# Substitutions in a minibinder against a Roseovarius DUF6455 protein

The starting design is a 66-residue minibinder that lays its first and third helices against a DUF6455 domain-containing protein from Roseovarius. It covers the helix near the end of the target sequence and part of the preceding loop.

Target sequence: MPDVTPLGHPRHHYWLVQGMARATGLDLPGAVREGRLGLHDWADIVHHCRSCAGAGWCDQWLAGDPHVTSPPRTCRNRAALAALKIEQELAKA

Starting design: SEEDEEKLKKELKKIVFSAEEDPEKAKEELEKTVKKYPDLADTGAVAIAKQFVENVLKELKAAAKG

Structure prediction before any mutation:
Amino acid sequence: MPDVTPLGHPRHHYWLVQGMARATGLDLPGAVREGRLGLHDWADIVHHCRSCAGAGWCDQWLAGDPHVTSPPRTCRNRAALAALKIEQELAKA
Amino acid sequence: SEEDEEKLKKELKKIVFSAEEDPEKAKEELEKTVKKYPDLADTGAVAIAKQFVENVLKELKAAAKG
């Protein structure tokens, strides 16, 4: 049976994405300001987070103020955030 | 060089996204990419891509063992 659960609230998932970026050492607002992250890609990231059934796990995990090298395997945006981290690391060089 | 860094960046991003679909192919592509840019092999960007692909492969191996 297909999942008919409504998408999560945009404001909540906006904060979850920013928390995940912070946990991985990614300056997500900076990536947007500097043009490394396009508005379409930004909207996609938030939308994918809103489709995640695991917002509760994410809230709890982020509440511990984690610091990790890469996003957890349960994060639907793990590839997108890793790509932005790659950009960030090369921009520092 | 700055040109090599830009090429590496584009290749690493493609590899990370492809790992979601075919992580074993992504690992092969990563190995080829690192060989193309040996002076950049020790960068944080390569380390991130390696860890990402390894994590996806680890997930698949755990699932296969059941």

On binder helix 1, Lys9, Leu12, Lys13, Val16 and Phe17 follow a largely nonpolar strip from target Ala79 to Leu90. On helix 3, Ala45, Ile48 and Phe52 meet the same target helix, while Asn55 hydrogen-bonds to Ser70 in the target loop. Binder Lys13, Glu20 and Glu59 form salt bridges with target Glu87, Arg78 and Arg73, respectively.

All structures and binding effects described here are computed, not measured. Each mutant is made from the incumbent, the best design up to that point, and compared with it.

## 1. E59D

Binder Glu59, on helix 3, lies against target Arg73 and forms a salt bridge with it. Shortening it to aspartate is neutral in silico, and the starting design remains the incumbent. Asp59 keeps both interactions, probably because the flexible arginine can reach either carboxylate.

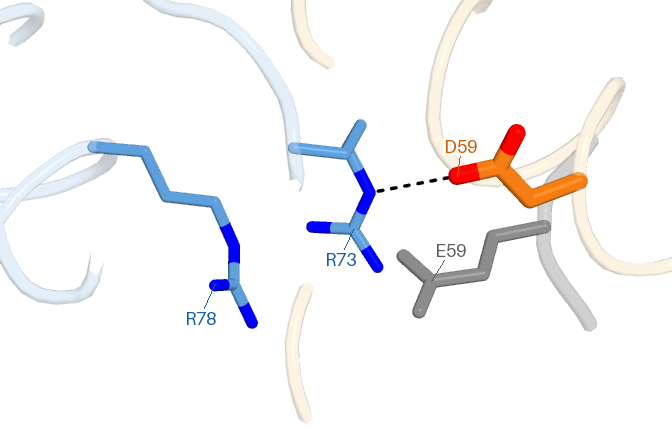
E59D beside target Arg73 and Arg78, with the old side chain in gray, the new one in orange and target residues in blue. Here and below, any dashes link polar atoms that lie close in one sampled model; the text goes by what most predictions agree on, which may be fewer bonds.

## 2. E59I

Isoleucine replaces the same glutamate, the partner of target Arg73. This substitution is predicted to destabilize the complex greatly and is discarded. No reliable binding arrangement emerges, so the new contacts are unknown. Since aspartate is tolerated, loss of the negative charge is a likely cause.

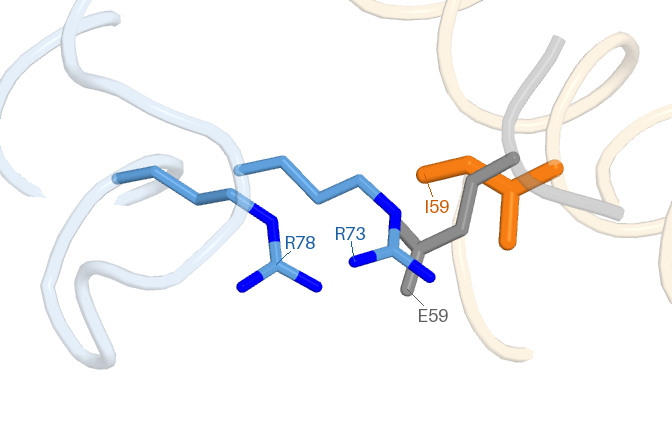
E59I with target Arg73 and Arg78.

## 3. K58E

Binder Lys58, on helix 3, has no lasting contact with the target. Reversing its charge leaves predicted stability about the same, and the incumbent stands. Glu58 also finds no steady partner, which suggests that charge matters little here.

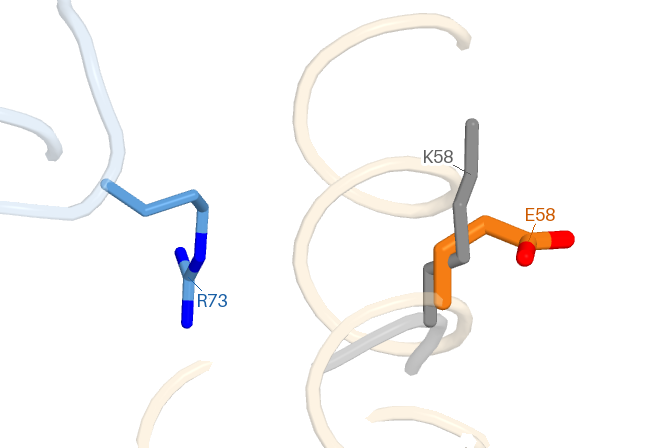
K58E with target Arg73.

## 4. Q51N

Binder Gln51, on helix 3, only grazes target Ser70. With asparagine in its place, the mutant outperforms the starting design in silico and becomes the incumbent. Asn51 rests against target Thr69 and hydrogen-bonds to Ser70. One methylene shorter, it probably presents its amide at a better distance from the loop and has less freedom to lose on binding.

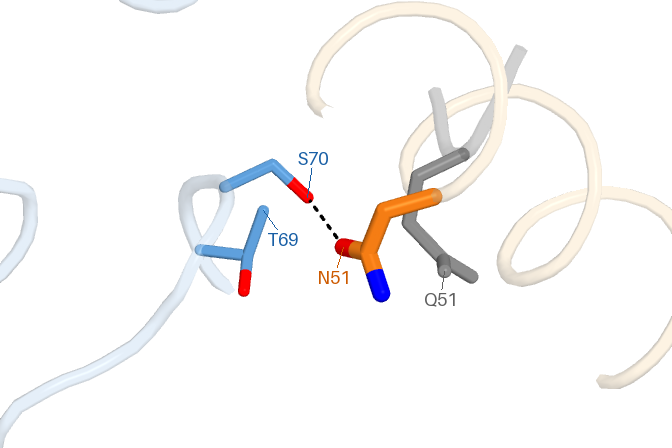
Q51N with target Thr69 and Ser70.

## 5. N55Y

Tyrosine replaces binder Asn55, a helix 3 residue that hydrogen-bonds to target Ser70 and touches Arg73. The mutant underperforms in silico and is dropped.

Tyr55 still touches Arg73 and hydrogen-bonds to the target backbone at Pro71 and Arg73. Binder Glu20 gains contact with target Ala79, and binder Glu59 pairs with target Arg78. However, Glu20 loses a salt bridge to Arg73, and binder Asn51 loses its hold on target Thr69 and Ser70. The bulky ring appears to rearrange the interface at a cost that its new bonds do not repay.

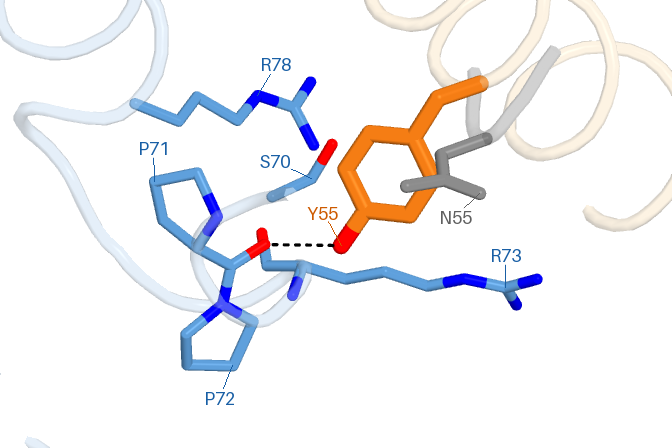
N55Y with target Ser70, Pro71, Pro72, Arg73 and Arg78.

## 6. V16L

Binder Val16, on helix 1, sits against target Ala79. Enlarging it to leucine is predicted to destabilize the complex, so valine stays. Leu16 reaches target Ala82, Ala83 and Ile86 instead, while binder Phe17 loses Ala83 and binder Glu20 loses its salt bridge to target Arg73. The extra bulk may push closely fitted helices out of alignment.

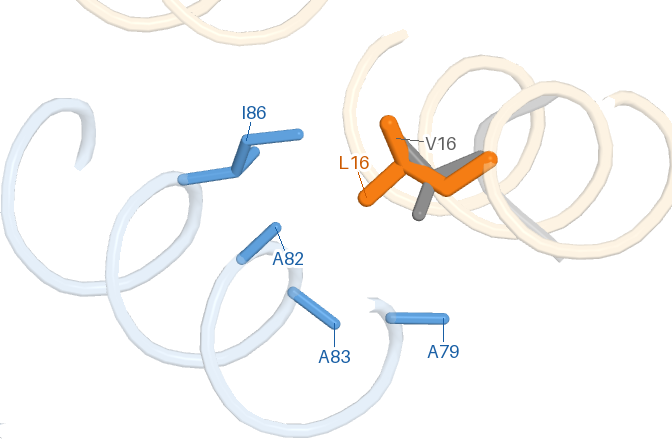
V16L with target Ala79, Ala82, Ala83 and Ile86.

## 7. V56A

Binder Val56, on helix 3, contacts target Arg73. Trimming it to alanine is predicted to stabilize the complex, and the substitution is carried forward with Q51N.

Ala56 hardly reaches Arg73, but binder Asn51 gains a hydrogen bond to the backbone of target Ser70, and binder Phe52 settles against that serine. Binder Glu20 picks up target Ala79, although binder Phe17 loses target Ala80. The smaller side chain may let helix 3 seat closer to the loop, and alanine's strong helix propensity may also help.

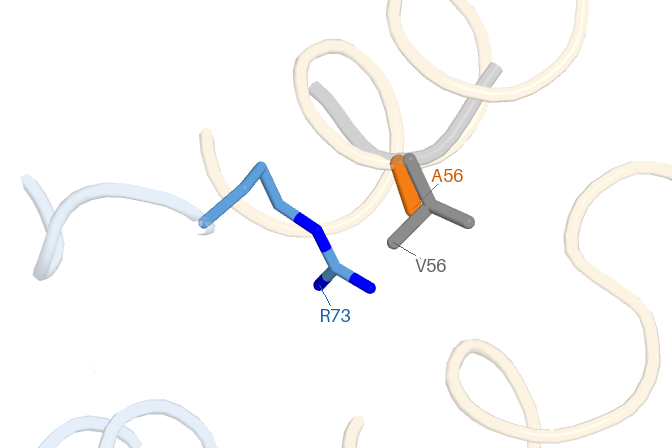
V56A with target Arg73.

## 8. N51H

Histidine replaces binder Asn51, which touches target Thr69 and hydrogen-bonds to the side chain and backbone of Ser70. The mutant ties with the incumbent in silico and is not retained. His51 preserves these interactions and lies against Ser70, while binder Ile48 gains contact with target Glu89. The imidazole seems able to stand in for the amide.

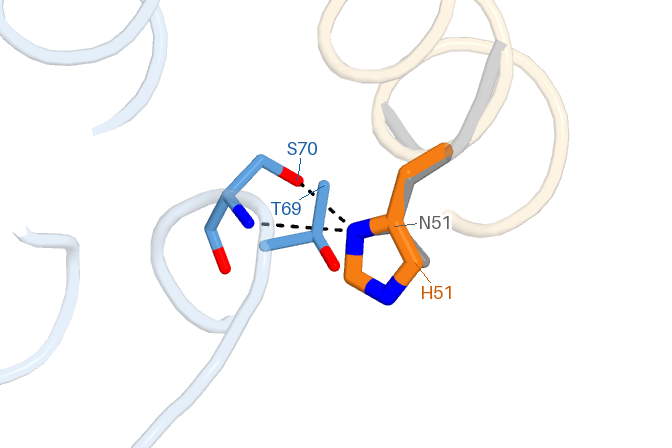
N51H with target Thr69 and Ser70.

## 9. I48L

Binder Ile48, on helix 3, lies against target Lys85 and Ile86. Exchanging it for leucine has little predicted effect, and isoleucine stays. Leu48 additionally reaches target Thr69, Ser70 and Ala82, and binder Leu8 and Glu20 gain contact with target Leu90 and Arg78, respectively. Why this wider coverage brings no advantage is unclear.

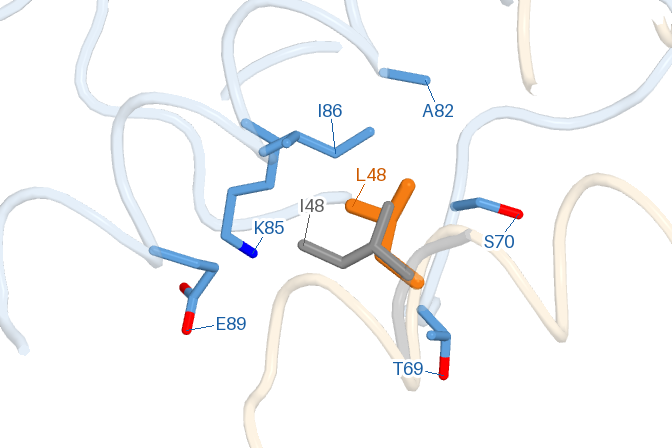
I48L with target Thr69, Ser70, Ala82, Lys85, Ile86 and Glu89.

## 10. F17L

Binder Phe17, on helix 1, covers target Ala79 and Ala83. A leucine here performs about as well in silico, leaving the incumbent in place. Leu17 makes no persistent target contact, so the ring's packing probably contributes little.

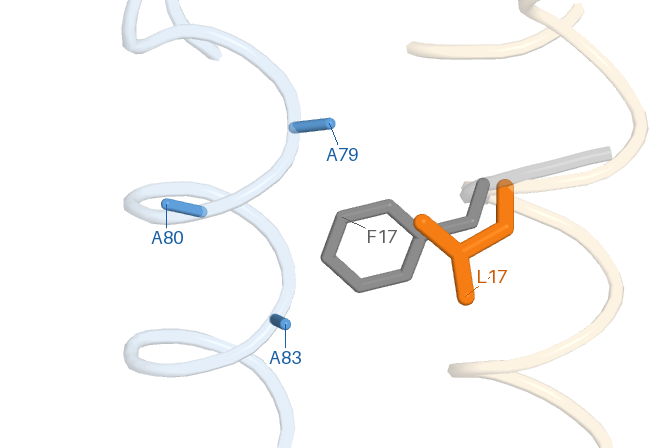
F17L with target Ala79, Ala80 and Ala83.

## 11. F17Y

Tyrosine adds a hydroxyl to the same binder ring over target Ala79 and Ala83. Predicted stability is essentially unchanged, and Phe17 is kept. Tyr17 touches only Ala79, again suggesting a tolerant position at the edge of the interface.

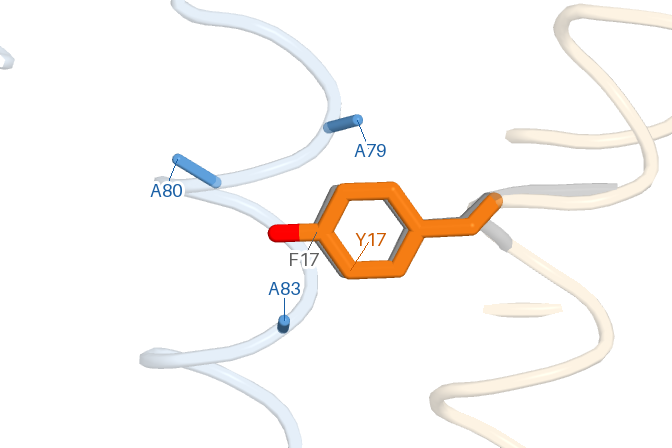
F17Y with target Ala79, Ala80 and Ala83.

## 12. L12Q

Glutamine replaces binder Leu12, which meets target Ile86 from helix 1. The mutant underperforms in silico and is set aside. Gln12 still touches Ile86, so the likely cause is chemical: an amide gives up favorable interactions with water and receives no hydrogen bond from the isoleucine side chain in return.

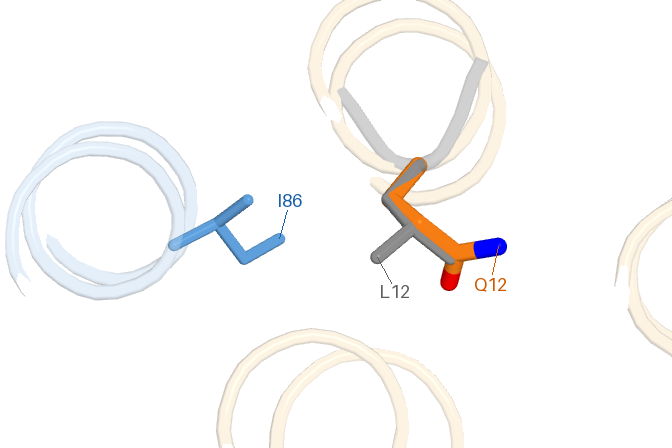
L12Q with target Ile86.

## 13. N55M

In the incumbent, binder Asn55 touches only target Arg73. Changing it to methionine is neutral in silico and is not carried forward. Met55 contacts target Ser70 and Arg73, and binder Ile48 gains target Glu89. Unlike tyrosine, the flexible chain leaves the bonds of binder Asn51 intact, which may explain why it is tolerated.

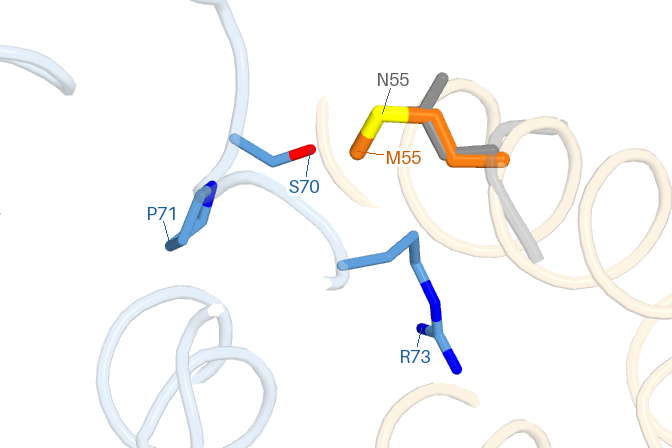
N55M with target Ser70, Pro71 and Arg73.

## 14. K9I

Binder Lys9, on helix 1, runs alongside target Glu87 and Leu90. The isoleucine mutant matches the incumbent in silico without displacing it. Ile9 keeps both contacts, binder Leu8 and Thr43 reach Leu90, and binder Ile48 reaches target Glu89. The lysine probably serves through its hydrocarbon portion more than its charge.

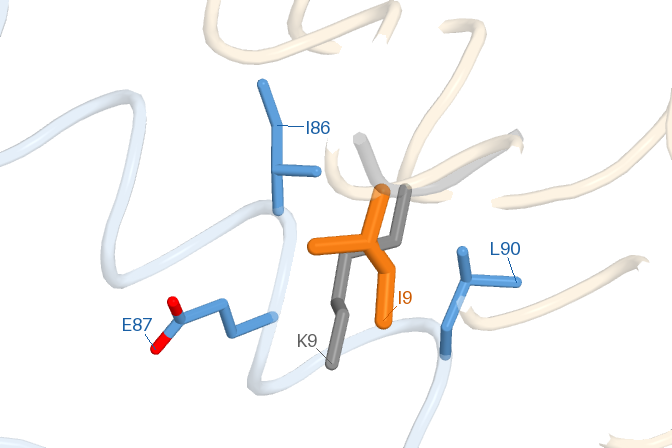
K9I with target Ile86, Glu87 and Leu90.

## 15. N51D

Aspartate puts a charge in place of binder Asn51, which touches target Thr69 and hydrogen-bonds to Ser70. The complex is predicted to be about equally stable, and asparagine remains. Asp51 reproduces the same contacts, suggesting that a well-placed hydrogen-bond acceptor matters more than charge.

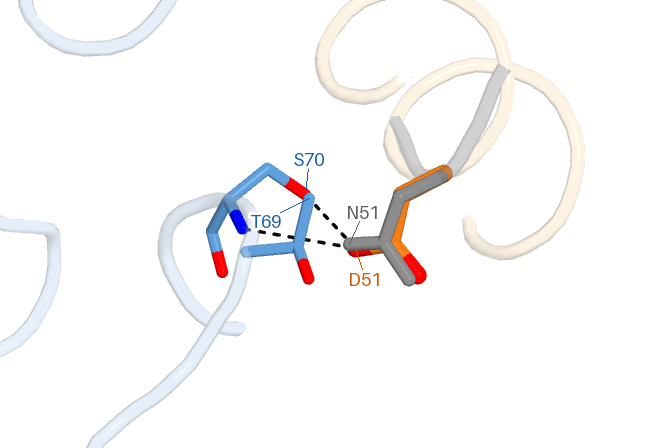
N51D with target Thr69 and Ser70.

## 16. I48T

Threonine replaces binder Ile48 against target Lys85 and Ile86. This mutant outperforms the incumbent in silico and succeeds it. Thr48 keeps both contacts and adds target Ala82. Binder Asn51 now also rests against target Ser70, and binder Phe52 forms a backbone hydrogen bond with that serine.

Because leucine touches more of the target without benefit, threonine's smaller size is a plausible explanation: it may leave room for the loop to approach helix 3. Its own hydroxyl makes no modelled hydrogen bond to the target.

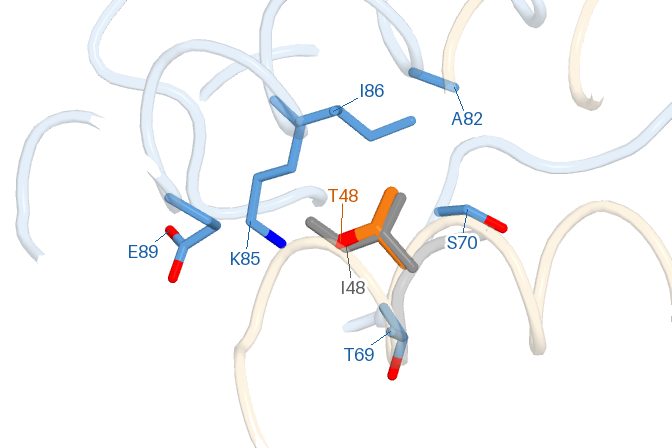
I48T with target Thr69, Ser70, Ala82, Lys85, Ile86 and Glu89.

## 17. K14S

Binder Lys14, on helix 1, has no sustained contact with the target. Replacing it with serine makes no appreciable difference in silico, and lysine is retained. Ser14 is likewise unengaged, consistent with a position outside the interface.

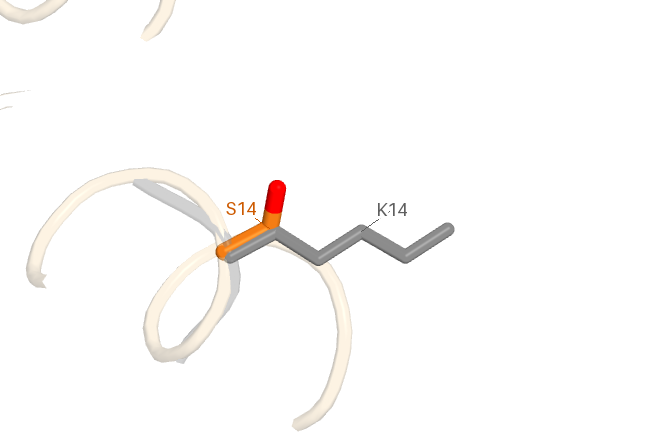
K14S, with no target residue near enough to be drawn.

## The final design and what the target favors

The best design combines Q51N, V56A and I48T, all on helix 3. It outperforms the starting design in silico by a wide margin, and its interface is predicted with confidence.

Final design: SEEDEEKLKKELKKIVFSAEEDPEKAKEELEKTVKKYPDLADTGAVATAKNFVENALKELKAAAKG

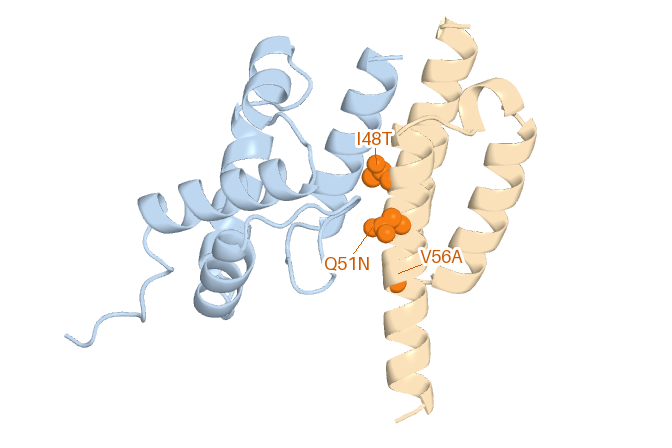
The final complex, with the target in pale blue, the binder in pale orange and side chains that differ from the start as orange spheres.

Along the target helix, the predictions favor closely fitted nonpolar side chains: binder Leu12 against target Ile86, and a compact Val16 against target Ala79. Binder Leu8, Ala45 and Phe52 extend this surface and Lys13 pairs with target Glu87, although these positions are untested.

At the target loop, they favor a hydrogen-bonding residue at binder position 51 facing target Ser70, with asparagine, aspartate and histidine about equivalent. Small residues at binder positions 48 and 56 appear to help the loop settle against Asn51 and Phe52. Target Arg73 favors an acidic partner at binder position 59, and binder Glu20 pairs with both target Arg73 and Arg78.

Binder positions 9, 14, 17 and 58 tolerate the substitutions tried, and position 55 accepts methionine. The predictions argue against a hydrophobic replacement for the acid at 59, a polar amide at 12, extra bulk at 16 and a large aromatic ring at 55. They also caution against judging a side chain by how much target it touches, since its effect on its neighbors may matter more.